The target was a STAS domain-containing protein from Pseudomonadota.

Target sequence: MIYLDCSGVHFGSQLDEKHLFEWAMEISGVLRWEQDTLVVRTNLSQASLRDLLALFSRYQIPMAQLSQFRTSKNEDWFAAPKTYWYNRVFGKPAR

Starting nanobody, numbered sequentially along the chain: DVQLQASGGGSVQAGGSLRLSCVASQNISSFNTMGWYRQVPGSQRERVALITGPAILYAGSVEGRFTISRDNAKNSIYLQMNNLKPEDSAVYYCRALGEGRYWGQGTQVTVSS

Every structure and every effect on binding here was computed, so take them as informed guesses and not as measurements.

## Design 1: N32D

We begin in the nanobody's CDR1 with N32D. The original asparagine rested against Q68, on a helix of the target. The predicted consequence for complex formation was a loss, so the starting sequence remained the current lead.

The aspartate still lay against Q68, and the binder's R101 picked up a hydrogen bond to the backbone of target E34. Those contacts don't explain the drop, though a negative charge may have been costly to shield from water with no positive partner.

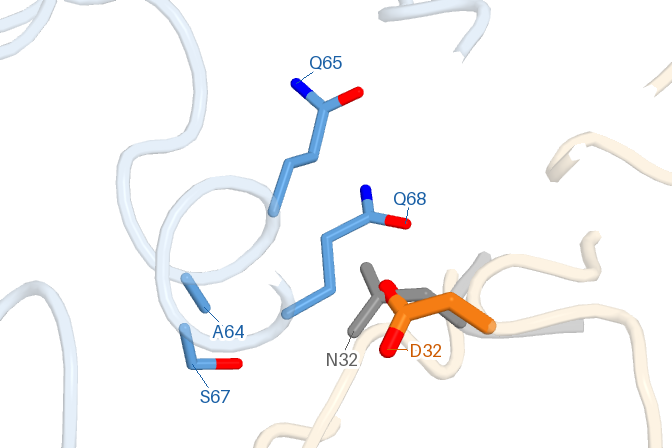
N32D near target A64, Q65, S67 and Q68, with the old side chain in gray, the new one in orange and the target's residues in blue. The close-ups each come from a single predicted structure, whose polar contacts are dashed; the text follows the consensus of the predictions, so the two can differ.

## Design 2: N32Y

N32Y replaced the same asparagine, whose only partner was target Q68, with a large aromatic residue. I'd call it a predicted winner for binding, and it became the current lead.

The tyrosine kept the packing on Q68 and added hydrogen bonds to target S67 and the backbone of Q68. Elsewhere, the binder's R95 gained a salt bridge to target D36, and its R101 settled against target T37. In CDR2, T52 lost its hydrogen bond to the target's Q65 backbone, and P54 left target F90. The longer, broader side chain probably covered the helix more effectively.

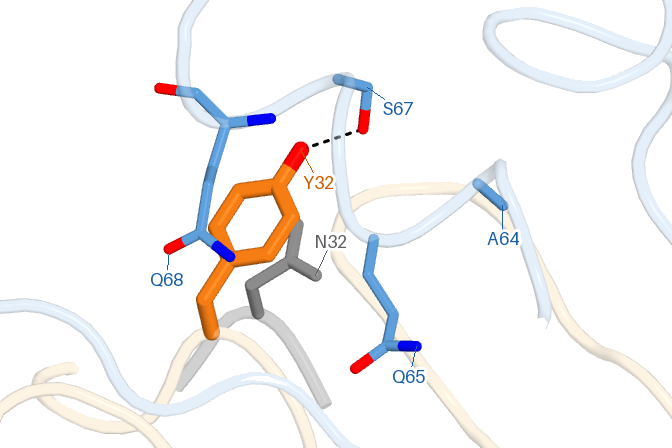
N32Y beside target A64, Q65, S67 and Q68.

## Design 3: L97F

Over in CDR3, L97F changed a leucine that leaned on D5, in a strand of the target. The computed binding call was a gain, and this design, carrying N32Y+L97F, took over as the current lead.

The phenylalanine touched target Y3 and T37 as well as D5. A flat ring can lie across several neighboring side chains on a sheet, and that wider coverage was the likely benefit.

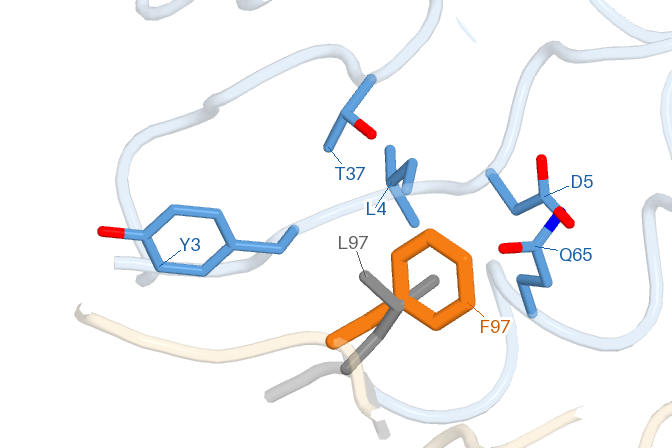
L97F with target Y3, L4, D5, T37 and Q65.

## Design 4: R101N

R101N was also in CDR3. At the start, this arginine had touched target Y3 and formed a salt bridge with target E34, but in the current lead it had no consistent partner. Against that lead, the mutant was predicted to bind more strongly, so R101N was carried forward too.

The asparagine sat against target Y3. Elsewhere on the binder, Y32 now packed against target S67, framework residue R47 packed against target D5, and R95 regained a salt bridge to D5 that it had made at the start. Shortening a long, unanchored side chain may have let the surrounding interface settle.

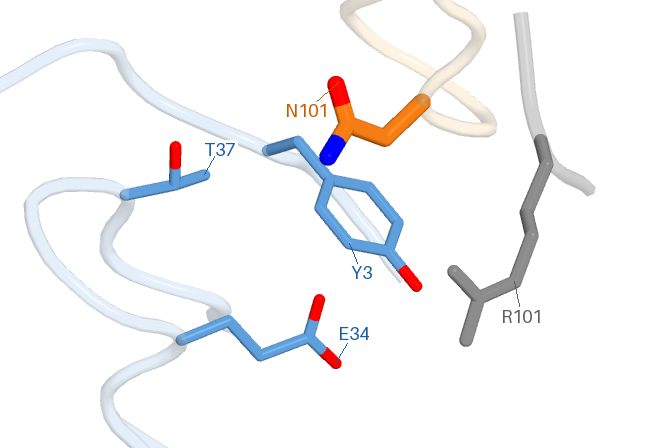
R101N near target Y3, E34 and T37, with the earlier binder superimposed on the new pose.

## Design 5: Y32K

Y32K took us back to CDR1, where the tyrosine lay across target S67 and Q68 and hydrogen-bonded to both. For complex formation, the prediction was a large loss, and the current lead stayed in place.

The lysine retained only the packing against Q68. It had length, but a thin, flexible chain ending in a charge was presumably a poor substitute for a rigid ring.

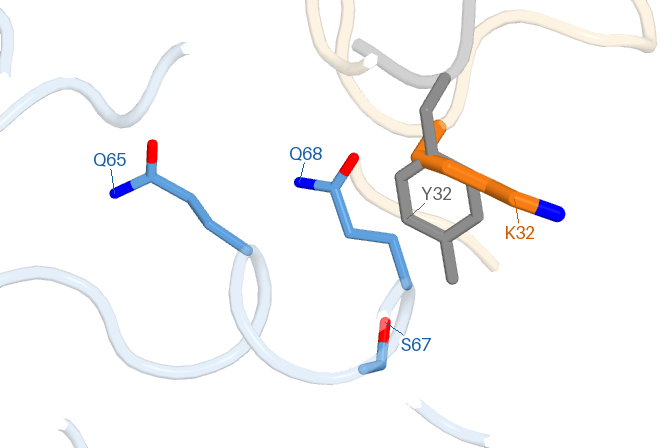
Y32K alongside target Q65, S67 and Q68.

## Design 6: Y32G

Y32G removed altogether the side chain that had engaged target S67 and Q68. I'd call this one a loser for predicted binding, by a wide margin, and we kept the tyrosine.

The glycine only grazed Q68, and the binder's R47 no longer packed against target D5. Most likely the helix was left uncovered, and glycine may also have loosened the loop.

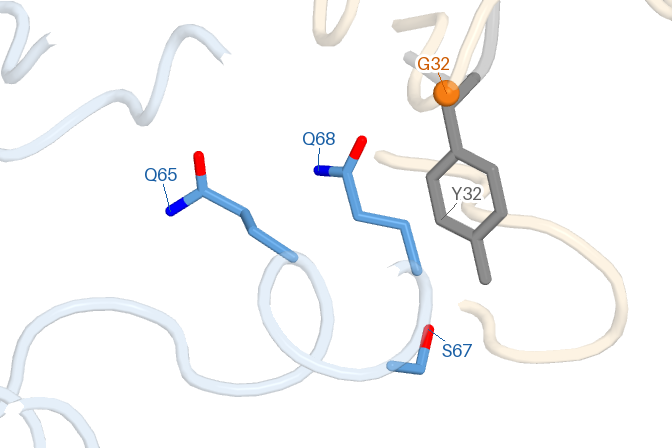
Y32G opposite target Q65, S67 and Q68.

## Design 7: E99P

E99P changed a CDR3 glutamate that rested on I2, near the target's N terminus. The modelled binding call was a loss, leaving the current lead unchanged.

The proline just brushed target M1 and Y3. The binder's R95 traded its salt bridge with target D5 for one with D36, and Y32 stopped packing against target S67. Meanwhile, binder L50 met target P62, and N101 hydrogen-bonded to target T37. Proline restricts the backbone, so it may have reshaped CDR3 and shifted the interface.

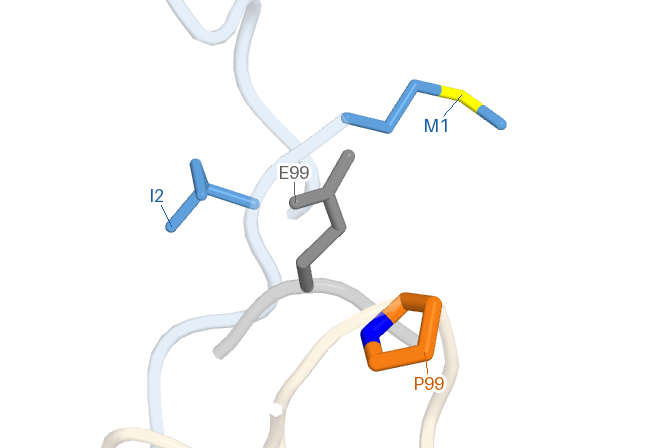
E99P next to target M1 and I2.

## Design 8: G98N

G98N added a side chain one position earlier in CDR3, where the glycine made a backbone-to-backbone hydrogen bond with target Y3. Compared with the current lead, predicted binding was far weaker, and the mutation was dropped.

No reliable binding arrangement emerged, so I can't describe new contacts. Glycine permits close approaches and backbone angles that other residues find difficult, and either could have mattered in pairing with the target's strand.

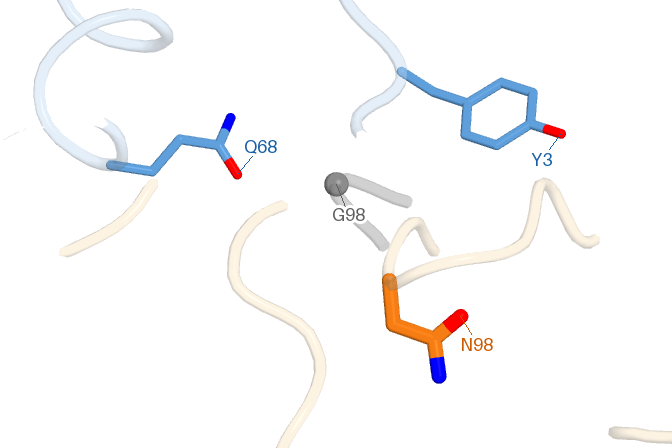
G98N with target Y3 and Q68.

## Design 9: Y32N

Y32N put the original asparagine back, in place of the tyrosine that spanned target S67 and Q68. The computed consequence for the complex was a large loss, so the current lead held.

The asparagine touched only Q68, and the salt bridge between binder R95 and target D5 disappeared. The tyrosine's advantage had thus survived the CDR3 changes, probably because asparagine was still too small to cover both helix residues.

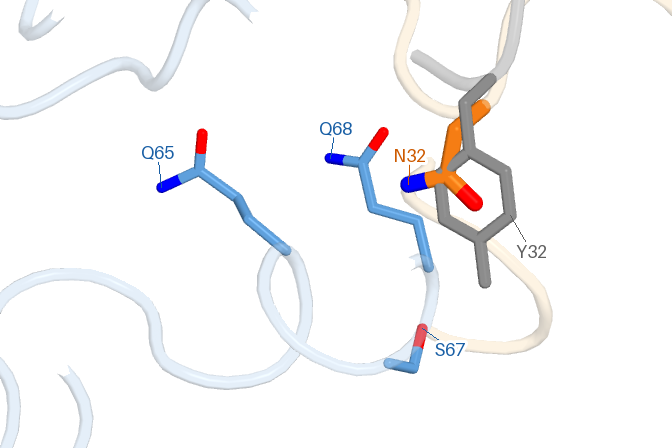
Y32N close to target Q65, S67 and Q68.

## Design 10: F97V

F97V put a small, branched side chain in CDR3, where the current lead's phenylalanine covered target Y3 and D5. On the prediction, I'd call it a heavy loser for binding, and F97 stayed.

The valine touched Y3 but not D5, and the binder's R47 also lost its packing against D5. Both leucine and valine had now fared worse than phenylalanine, which suggested that this site needed breadth and reach as well as hydrophobicity.

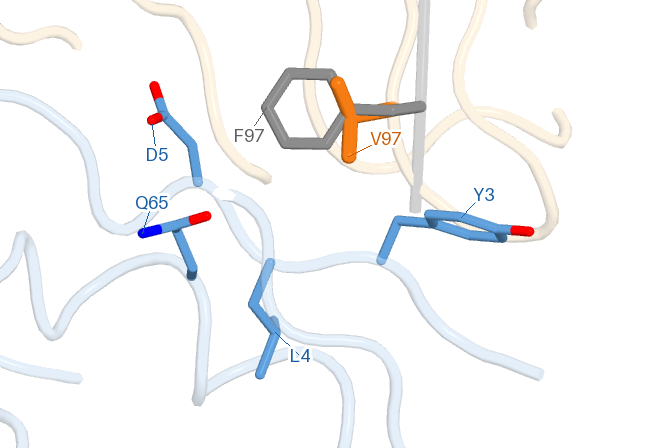
F97V among target Y3, L4, D5 and Q65.

## Design 11: Y32F

Y32F removed just the hydroxyl from the tyrosine that packed on, and hydrogen-bonded to, target S67 and Q68. The predicted binding call was essentially no change, and the current lead kept its tyrosine.

The phenylalanine packed against both residues without the hydrogen bonds. That comparison was informative: the ring seemed to supply most of the benefit at position 32. Hydrogen bonds at a surface often add little, because they replace bonds to water.

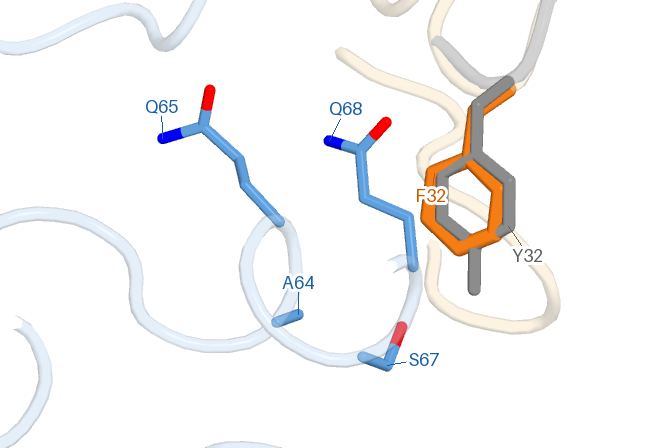
Y32F against target A64, Q65, S67 and Q68.

## Design 12: R95F

R95F, at the base of CDR3, replaced an arginine that formed a salt bridge with target D5 and a hydrogen bond with target T37. Set against the current lead, it was expected to bind far more weakly, and it was not kept.

The prediction gave no dependable placement of the nanobody. Phenylalanine could supply neither the positive charge nor the hydrogen-bond donors, so it probably left this polar patch poorly matched.

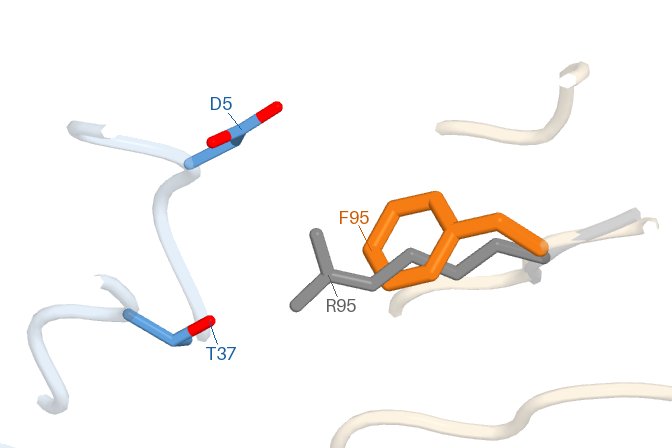
R95F near target D5 and T37, with the variant superimposed on the earlier design's pose.

## Design 13: G98K

G98K placed a long, charged side chain on the CDR3 glycine whose backbone bonded to that of target Y3. The modelled effect on complex formation was a severe loss, and the current lead stood.

As with asparagine, the binding geometry was left unresolved. Such different side chains giving the same result pointed to a need for glycine itself, whether for its size or its flexibility.

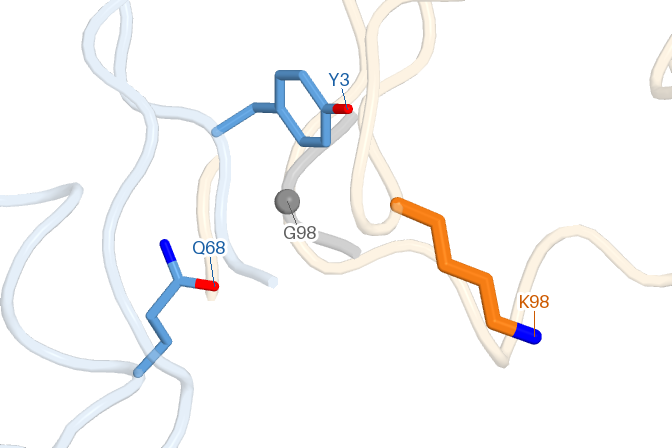
G98K near target Y3 and Q68, with the variant overlaid on the earlier design's pose.

## Design 14: E99R

E99R reversed the charge of the CDR3 glutamate that lay against target I2. I'd call it roughly neutral for predicted binding, so the current lead retained E99.

The arginine made only glancing contact with target M1, I2 and T42. Charge apparently mattered little here, which fitted the idea that proline's cost had come from its backbone constraint.

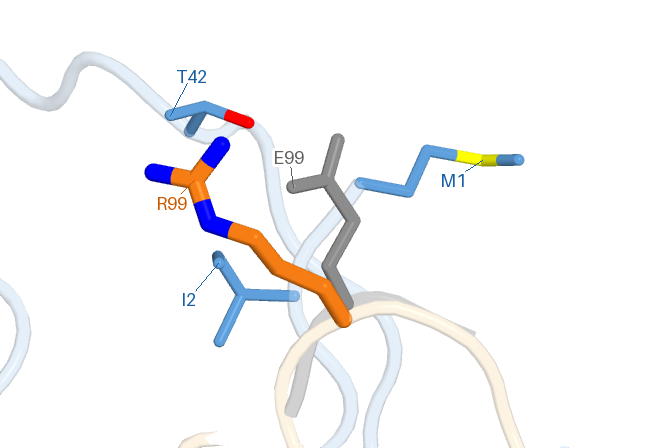
E99R by target M1, I2 and T42.

## Design 15: M34V

M34V changed a methionine in the binder's CDR1 that had no persistent contact with the target. The computed binding call was a gain, and M34V joined N32Y+L97F+R101N in the current lead.

The valine had no persistent target contact either, so the interface doesn't explain this result. This position usually points into a nanobody's core, and valine might have adjusted the support beneath the loop carrying Y32, but that is speculation.

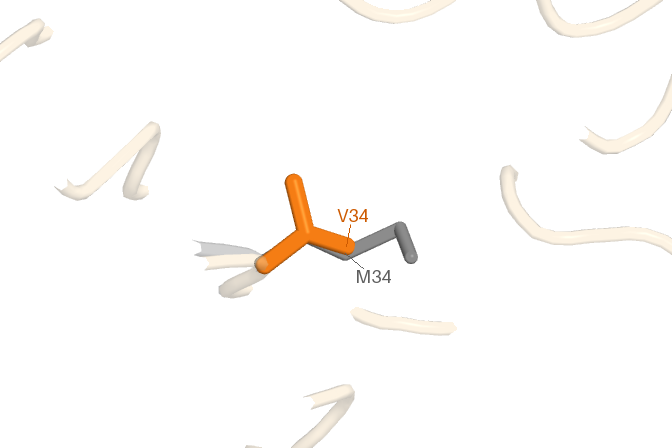
M34V, with no target residue near enough to be drawn.

## Design 16: R95F

R95F was then tried with V34 in place. The binder's arginine still made its salt bridge to target D5 and its hydrogen bond to target T37. Relative to the current lead, the prediction was much weaker binding, so R95 remained.

Once again, the complex could not be modelled with confidence. The repeat supported the inference that the arginine's polar contacts anchored this interface.

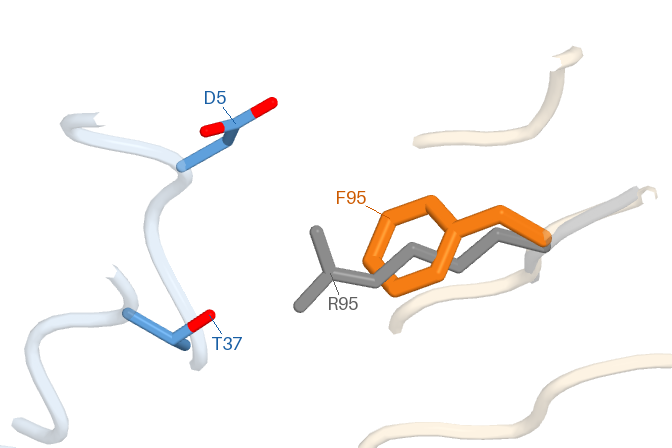
R95F beside target D5 and T37, with the variant placed on the earlier design's pose.

## What the predictions favored

The best design overall was design 15, carrying N32Y+M34V+L97F+R101N. It was predicted to bind far better than the starting nanobody, with a confidently modelled interface.

Its sequence: DVQLQASGGGSVQAGGSLRLSCVASQNISSFYTVGWYRQVPGSQRERVALITGPAILYAGSVEGRFTISRDNAKNSIYLQMNNLKPEDSAVYYCRAFGEGNYWGQGTQVTVSS

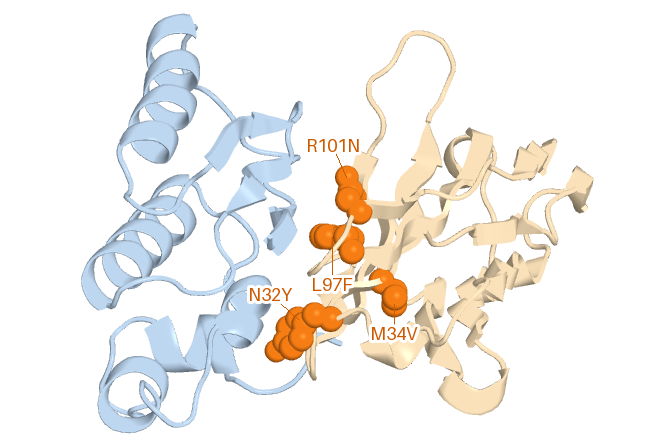
The whole final complex, with the target in pale blue, the binder in pale orange and the side chains that differ from the start as orange spheres.

So what did this target want? Around its D5, the predictions favored charged and hydrogen-bonding partners. The binder's R95 and R47 formed salt bridges to D5, and its Y37 added a hydrogen bond, while R47 also reached target S7 and P62. In CDR2, T52 covered target A64 and Q65, and L57 met P62. Of these binder residues, only R95 was mutated, so the roles of the others rested on their modelled contacts.

The predictions also favored aromatic rings at two binder positions: tyrosine or phenylalanine at 32, against the target's helical S67 and Q68, and phenylalanine at 97, across its Y3 and D5. They favored glycine at 98 for backbone pairing with target Y3, asparagine over arginine at 101, and, for unclear reasons, valine over methionine at 34. Position 99 accepted either charge.

The things to avoid, by these predictions, were small or charged residues at 32, smaller aliphatic residues at 97, a side chain at 98, proline at 99, and trading the arginine at 95 for a nonpolar ring.